Engineer: The target is a PNPLA domain-containing protein from Sphingomonas, possibly just one domain of it: MAGKAGASMGSWTDDHGARPRVALVLGGGNALGAYQAGVFEALQSAGIVPEWIAGTSIGAVNGALICGNAPEARLDRLRDFWRPAEGAISPTGPGETARRTASVAEAMLWGRGDVFAPRGPGTWPMGTQALYDSSPLGRGIARLVDIDRLNDGGMRYATVAVDLETGAERVFDTQRGRVGVDHVRASGALLPLFPPVTVDGRDLVDGGTASNLPVDLVLAEPGEGALLCIAVDLLPLEGGAARTLGDSLQRMQDLAFACQARRAITGWQRDYDLRARIPGETPRTVTLIHMAYGGEEREVSGKALDFSARSIGERWTRGARDMHHVIAQLDAGEIATGRSGLTVYRFQDGERREG

The starting binder is an 88-residue minibinder: GYEELDRDLHRRFERFLREIEEEPEEDDDEINERLFRFRVRAAREIRRAAEASGDDVEAYRALRGRFEWVIVVLHLFHPDIDIRRLYR

Here is the predicted structure of the unmutated complex.
């Protein structure tokens, strides 16, 4: 029986010393995406290499930075993308909340290089469907991601957007076709902040309106051997009291995105259970680790636009720490990886939430 | 034109950010008051520039509109600041 934690082999390898294949799923959350960079840093330092990455919105960008670069360059490209803007402050002290708010105000007024800019004055705000221009993100992706490597480099990449007219989910997957800059940018085109991105004659918007944490892409995939799916969610389901109108607006947005993941995962658990009951079918062995970023105590409303140096740094550090905690539990045998069907473990801020 | 004003306002906001970082003892109320005062001054400057220009009035209105909607959003997050003092 392969259930014993073996110090010489690690507790999550099979009887032959092999670890399960790894898929990484990266959800949307704009500036919160620095957390995902920290998660990847921890995975890389532990020698855990995903075979494919599926991402939505900022998760699509982080995924492209990983999949579209050679192993030795991946962290440097992530650091380049997440580098604080020149003049960014590091909010601290008795006025920390107000300093974070000032950083959000700067982003709202003047944008962030390599992500977004205010639209030209002739159309703002009366004659436009969106508040900002996302062409800086397109240029940032083109500068930092080798598109040929993204498609041909051996790591599968997938992203999702939504067709504005039909509401249909659109999946762009390097195993099914070529993925370019505009496919990645389309995944983050959240109305009314950013205009649709036209791809193949269709206007596409942010994938988060349908699948903010795109676990479906991975969990629906047939395959041989055990799979470890690490899904990194930026928007927590649990939250504090909503004391102000601003809190209420932020909380409802967080809930709208976070509830999708819960429903998707519950649906897949049921699906795998039903498949196990069909004679002659053996469902794939999949372990899903659903990690959520729980936020900082002093985060403000508008956190998705807080690109201050401290916020970026703290989120990155938290992601690495939380992922190291999860890896330690894998190594200790506290997370089972060999059970047929879908087994789900939930974490928030690196702390296990359910049995 | 309005582009020069926009760049000038951005440089002044960057200076404001450096100033609040260099004064670590300021609390939330002090910083929020300075942030709202920046907004009031910027709105006045944009209005005056629009009146003096005559040509790019809609561009100046769009620039002012950007500042005004950010102020509304910031007020939603910080409703306890008595903004009536800023209009005296």

Analyst: Every structure and outcome here comes from prediction, not from laboratory measurement.

Engineer: The first round changes the binder's E to A at position 26, D to P at 28 and R to Y at 66. E26 hydrogen-bonds to target G95, D28 to the backbone of target T97 and A98, and R66 to that of target L109. Does this undermine predicted binding?

Analyst: Yes, severely, and no reliable pose emerges. Proline and tyrosine probably cannot reproduce those bonds, though no single edit can be blamed.

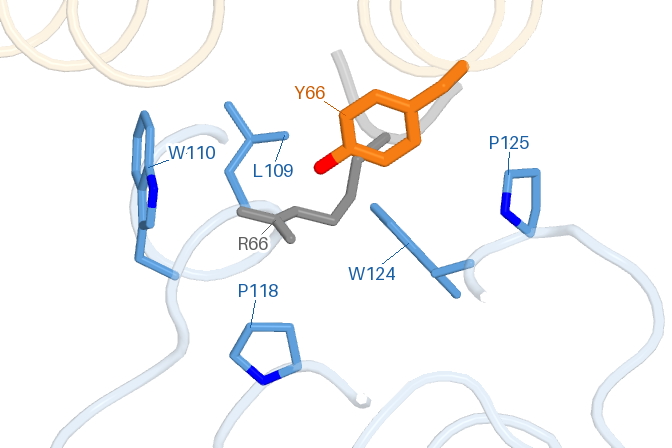
R to Y at 66 near target L109, P118 and W124, with the old side chain gray, the new one orange and target residues blue. These views use one predicted model apiece and draw its polar contacts as dashes; only those that persist from model to model count as bonds in the text.

Engineer: Next come E to R at 21, L to Q at 76 and F to H at 77. The old residues touch target I89 and S90, L245, and G246, S301 and G302, respectively. How does this stack up against the working design, still the starting sequence?

Analyst: Behind it in the prediction. R21 bonds to target A88's backbone, Q76 only grazes L245, and H77 loses G302. More polar side chains may cover this patch less well.

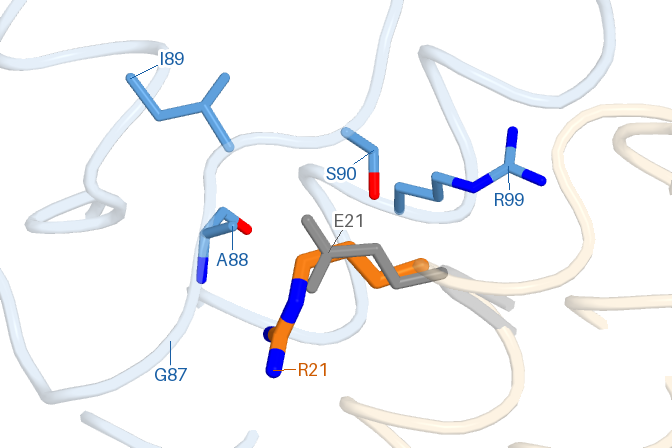
E to R at 21 near target A88, I89 and S90.

Engineer: Take H to Y at 10, E to D at 58 and R to Y at 66. H10 bonds to target E106 and rests against W110, E58 has no steady partner, and R66 bonds to target L109. Which design binds more strongly?

Analyst: The working design is predicted to, by far, and the variant cannot be placed reliably. Both rounds with Y66 fare badly, which casts suspicion on it without isolating it.

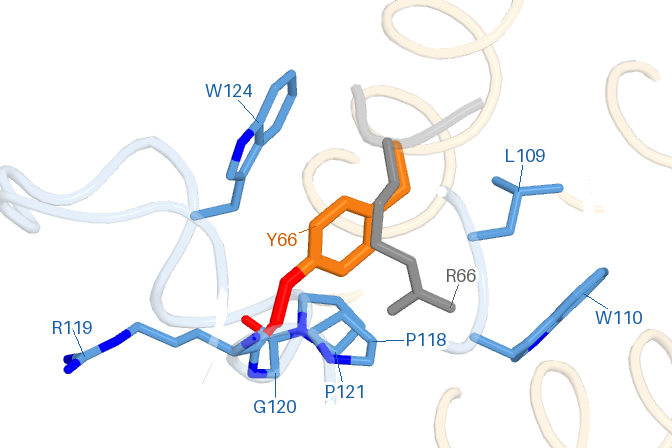
R to Y at 66 near target L109, P118 and W124.

Engineer: Now F to L at 13, E to D at 14 and E to P at 26. F13 lies against target E106 and W110, E14 sits near the like-charged E106, and E26 bonds to target G95. Do these undermine the interface?

Analyst: Yes, predicted binding falls sharply, with no dependable pose. Leucine may cover W110 poorly, aspartate keeps the repulsion, and proline restricts the loop. Any could contribute.

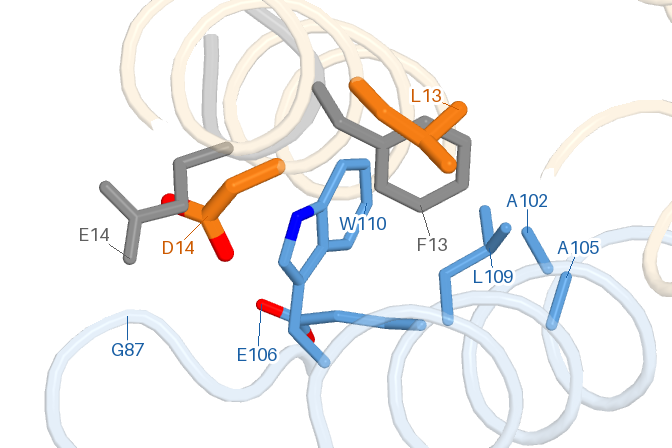
F to L at 13 and E to D at 14 near target E106 and W110, overlaid on the earlier design's pose.

Engineer: What about L to K at 9, F to G at 13 and P to E at 24? L9 grazes target W110, F13 lies against it, and P24 brushes target G93, P94 and R99. How does this compare?

Analyst: Far behind in the prediction, with no trustworthy placement. Glycine removes the ring and tends to loosen helices, a plausible cause among these edits.

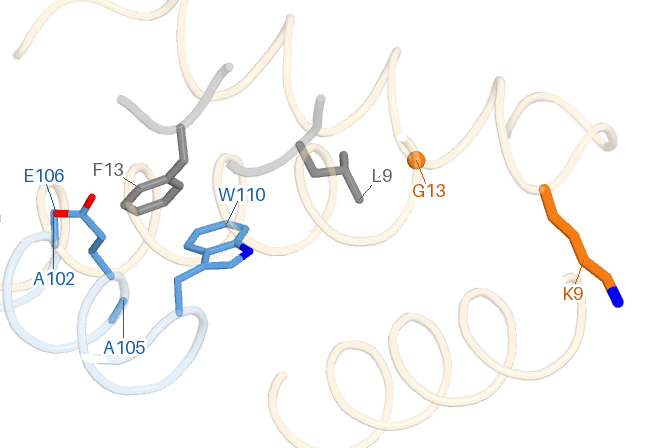
F to G at 13 and L to K at 9 near target E106 and W110, overlaid on the earlier design's pose.

Engineer: Rank E to D at 21 against the working design. E21 touches target I89 and bonds to S90's backbone.

Analyst: Their predicted binding looks equivalent. The shorter acid keeps both contacts, which probably explains the tie. E21 stays.

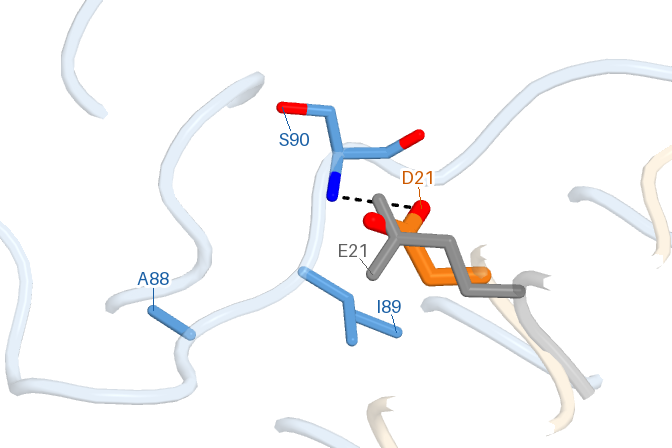
E to D at 21 near target I89 and S90.

Engineer: Does H to R at 10 undermine what the first helix does? H10 bonds to target E106 and touches W110.

Analyst: No, it builds on it, with better predicted binding, and R10 enters the working design. It keeps W110 but loses the E106 bond. Elsewhere, binder E21 gains a salt bridge with target R310, and binder D28 a backbone bond with target P94. Arginine's charge may suit the acidic surroundings, though its direct contacts don't explain the gain.

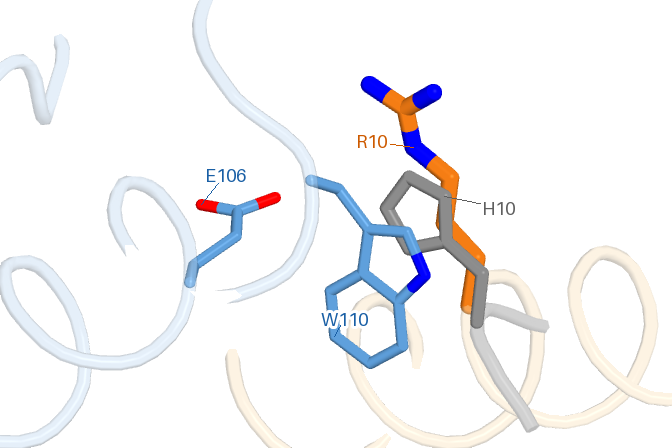
H to R at 10 near target E106 and W110.

Engineer: How does R to F at 10 stack up, replacing that arginine against target W110?

Analyst: Far behind in predicted binding, so R10 stays. F10 still touches W110, but the new links to target R310 and P94 vanish. Covering W110 is apparently not enough, and the position seems to want polarity or positive charge.

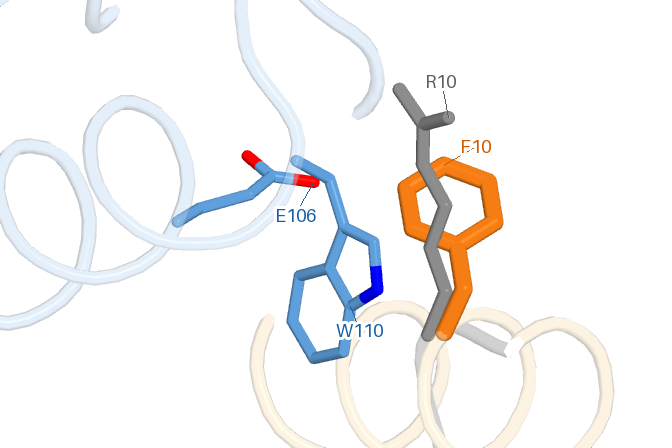
R to F at 10 near target E106 and W110.

Engineer: Rank E to P at 26, F to Y at 67 and F to L at 77 together. E26 bonds to target G95, F67 lies against target L109 and W110, and F77 meets target S301 and G302.

Analyst: The working design is predicted to bind much more strongly. P26 touches G95 without the bond, Y67 keeps its partners, and L77 loses G302. The R310 and P94 links go too. A stiffer loop and a smaller residue at 77 may both cost something.

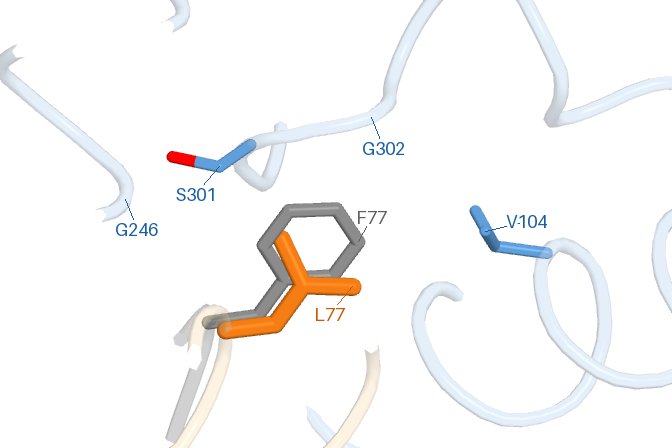
F to L at 77 near target S301 and G302.

Engineer: Then L to R at 17, A to G at 59 and F to W at 77. L17 touches target A102 and E106, A59 target P121, and F77 target S301 and G302. Do they undermine binding?

Analyst: No, the prediction improves, and all three are carried forward. R17 forms a salt bridge with E106 and a hydrogen bond with target S103. W77 additionally reaches target V104, M108 and G246, while G59 only skims P121. Charge pairing and the broader ring are likely contributors, though neither is isolated.

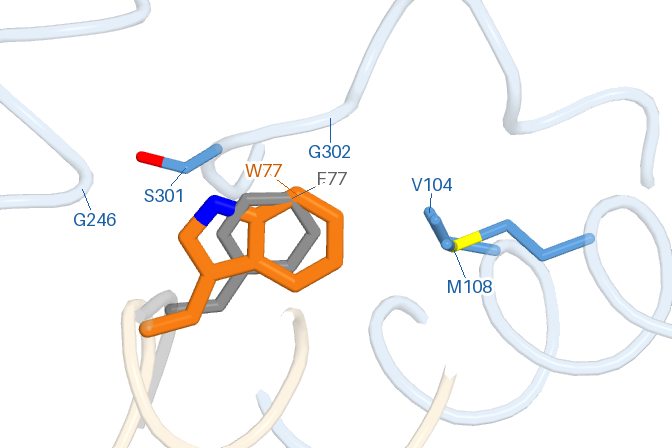
F to W at 77 near target V104, M108, G246, S301 and G302.

Engineer: How do N to L at 32, R to G at 39 and G to A at 59 compare? N32 grazes target A98, R39 has no steady partner, and G59 skims target P121.

Analyst: Ahead in the prediction, and this becomes the working design. L32 settles against target A98 and T101, and A59 regains P121. G39 has no steady contact either, and W77 slips off target M108. Closer nonpolar contact probably helps, but the credit can't be divided.

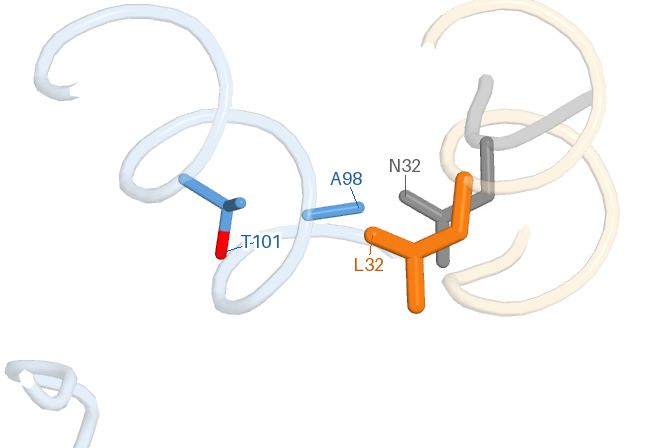
N to L at 32 near target A98 and T101.

Engineer: Rank E to A at 58, where the glutamate just brushes target G122.

Analyst: Neither is predicted to be stronger. Alanine brushes G122 too, suggesting this side chain contributes little. E58 stays.

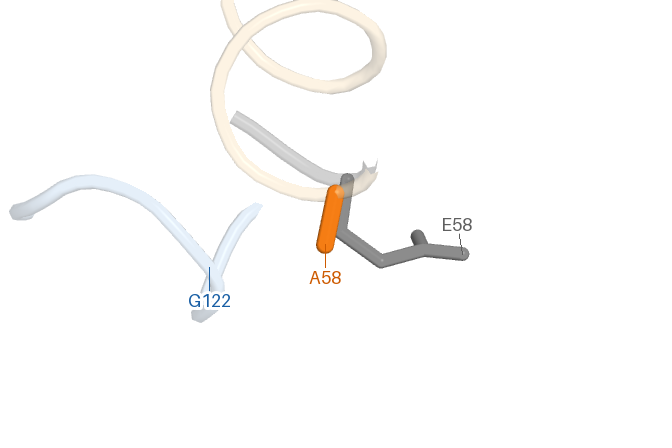
E to A at 58 near target G122.

Engineer: Does E to L at 26 undermine the loop, where E26 has a backbone bond with target G95?

Analyst: No, predicted binding keeps pace, though the edit isn't kept. L26 loses the bond and only lightly touches target P94, G95 and R99. That bond seems dispensable, so its loss alone is unlikely to explain the earlier setbacks.

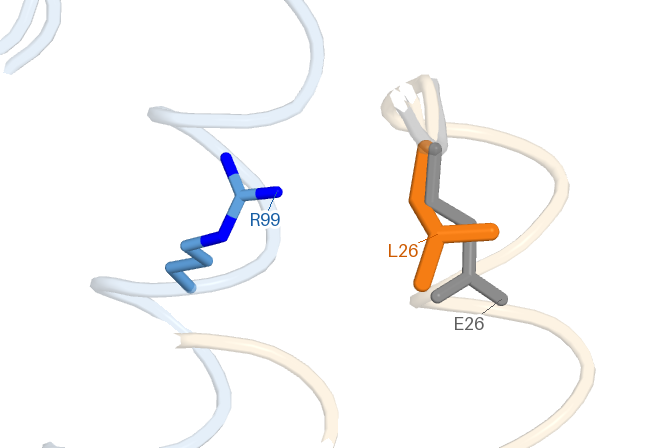
E to L at 26 near target R99.

Engineer: Consider L to P at 35, E to K at 58 and F to W at 67. L35 rests on target T101 and A102, E58 brushes target G122, and F67 meets target L109 and W110. How does this stack up?

Analyst: Behind the working design in the prediction. K58 and W67 keep their partners, but P35 loses A102, and binder R17 loses A102 and S103. Proline may distort the second helix, though it isn't tested alone.

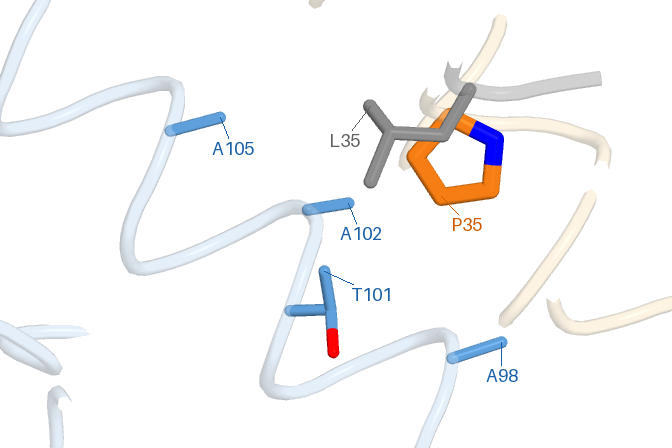
L to P at 35 near target T101 and A102.

Engineer: Rank E to Q at 25, a loop residue grazing target P94.

Analyst: They look equivalent in predicted binding. Glutamine grazes P94 too, so the charge seems unimportant there. E25 stays.

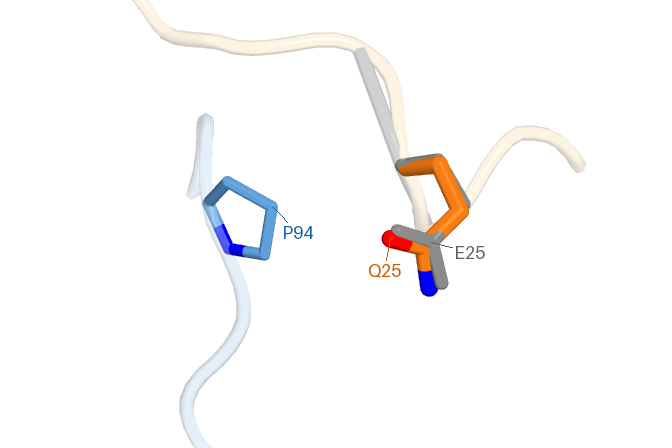
E to Q at 25 near target P94.

Engineer: Which design is best overall?

Analyst: The one carrying R10, R17, L32, G39 and W77. It has a confidently modelled interface and is predicted to bind far better than the start: GYEELDRDLRRRFERFRREIEEEPEEDDDEILERLFRFGVRAAREIRRAAEASGDDVEAYRALRGRFEWVIVVLHLWHPDIDIRRLYR

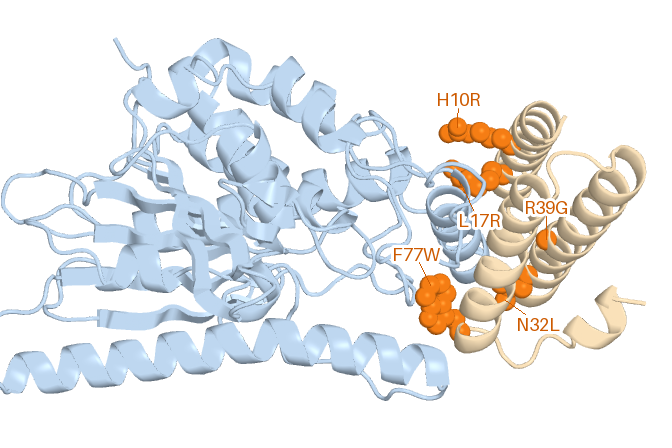
The final complex, with the target pale blue, the binder pale orange and side chains that differ from the start as orange spheres.

Engineer: So what does this target want from a binder?

Analyst: The predictions favor covering the target helix from A98 to W110 with nonpolar side chains, including binder F13, I31, L32, L35, F67 and V70. Near the acidic target E106, they favor arginine at binder positions 10 and 17, with the clearest evidence at 10. A broad aromatic at 77 appears to suit target V104, G246, S301 and G302. Binder D28 and R66 are worth keeping for their bonds to the target's backbone, while positions 25, 26 and 58 tolerate the single edits tried, as does 21 with another acid.

They argue against phenylalanine at 10. Less certainly, since these edits come in groups, they disfavor smaller residues at 13 or 77, tyrosine at 66, and proline at 26, 28 or 35.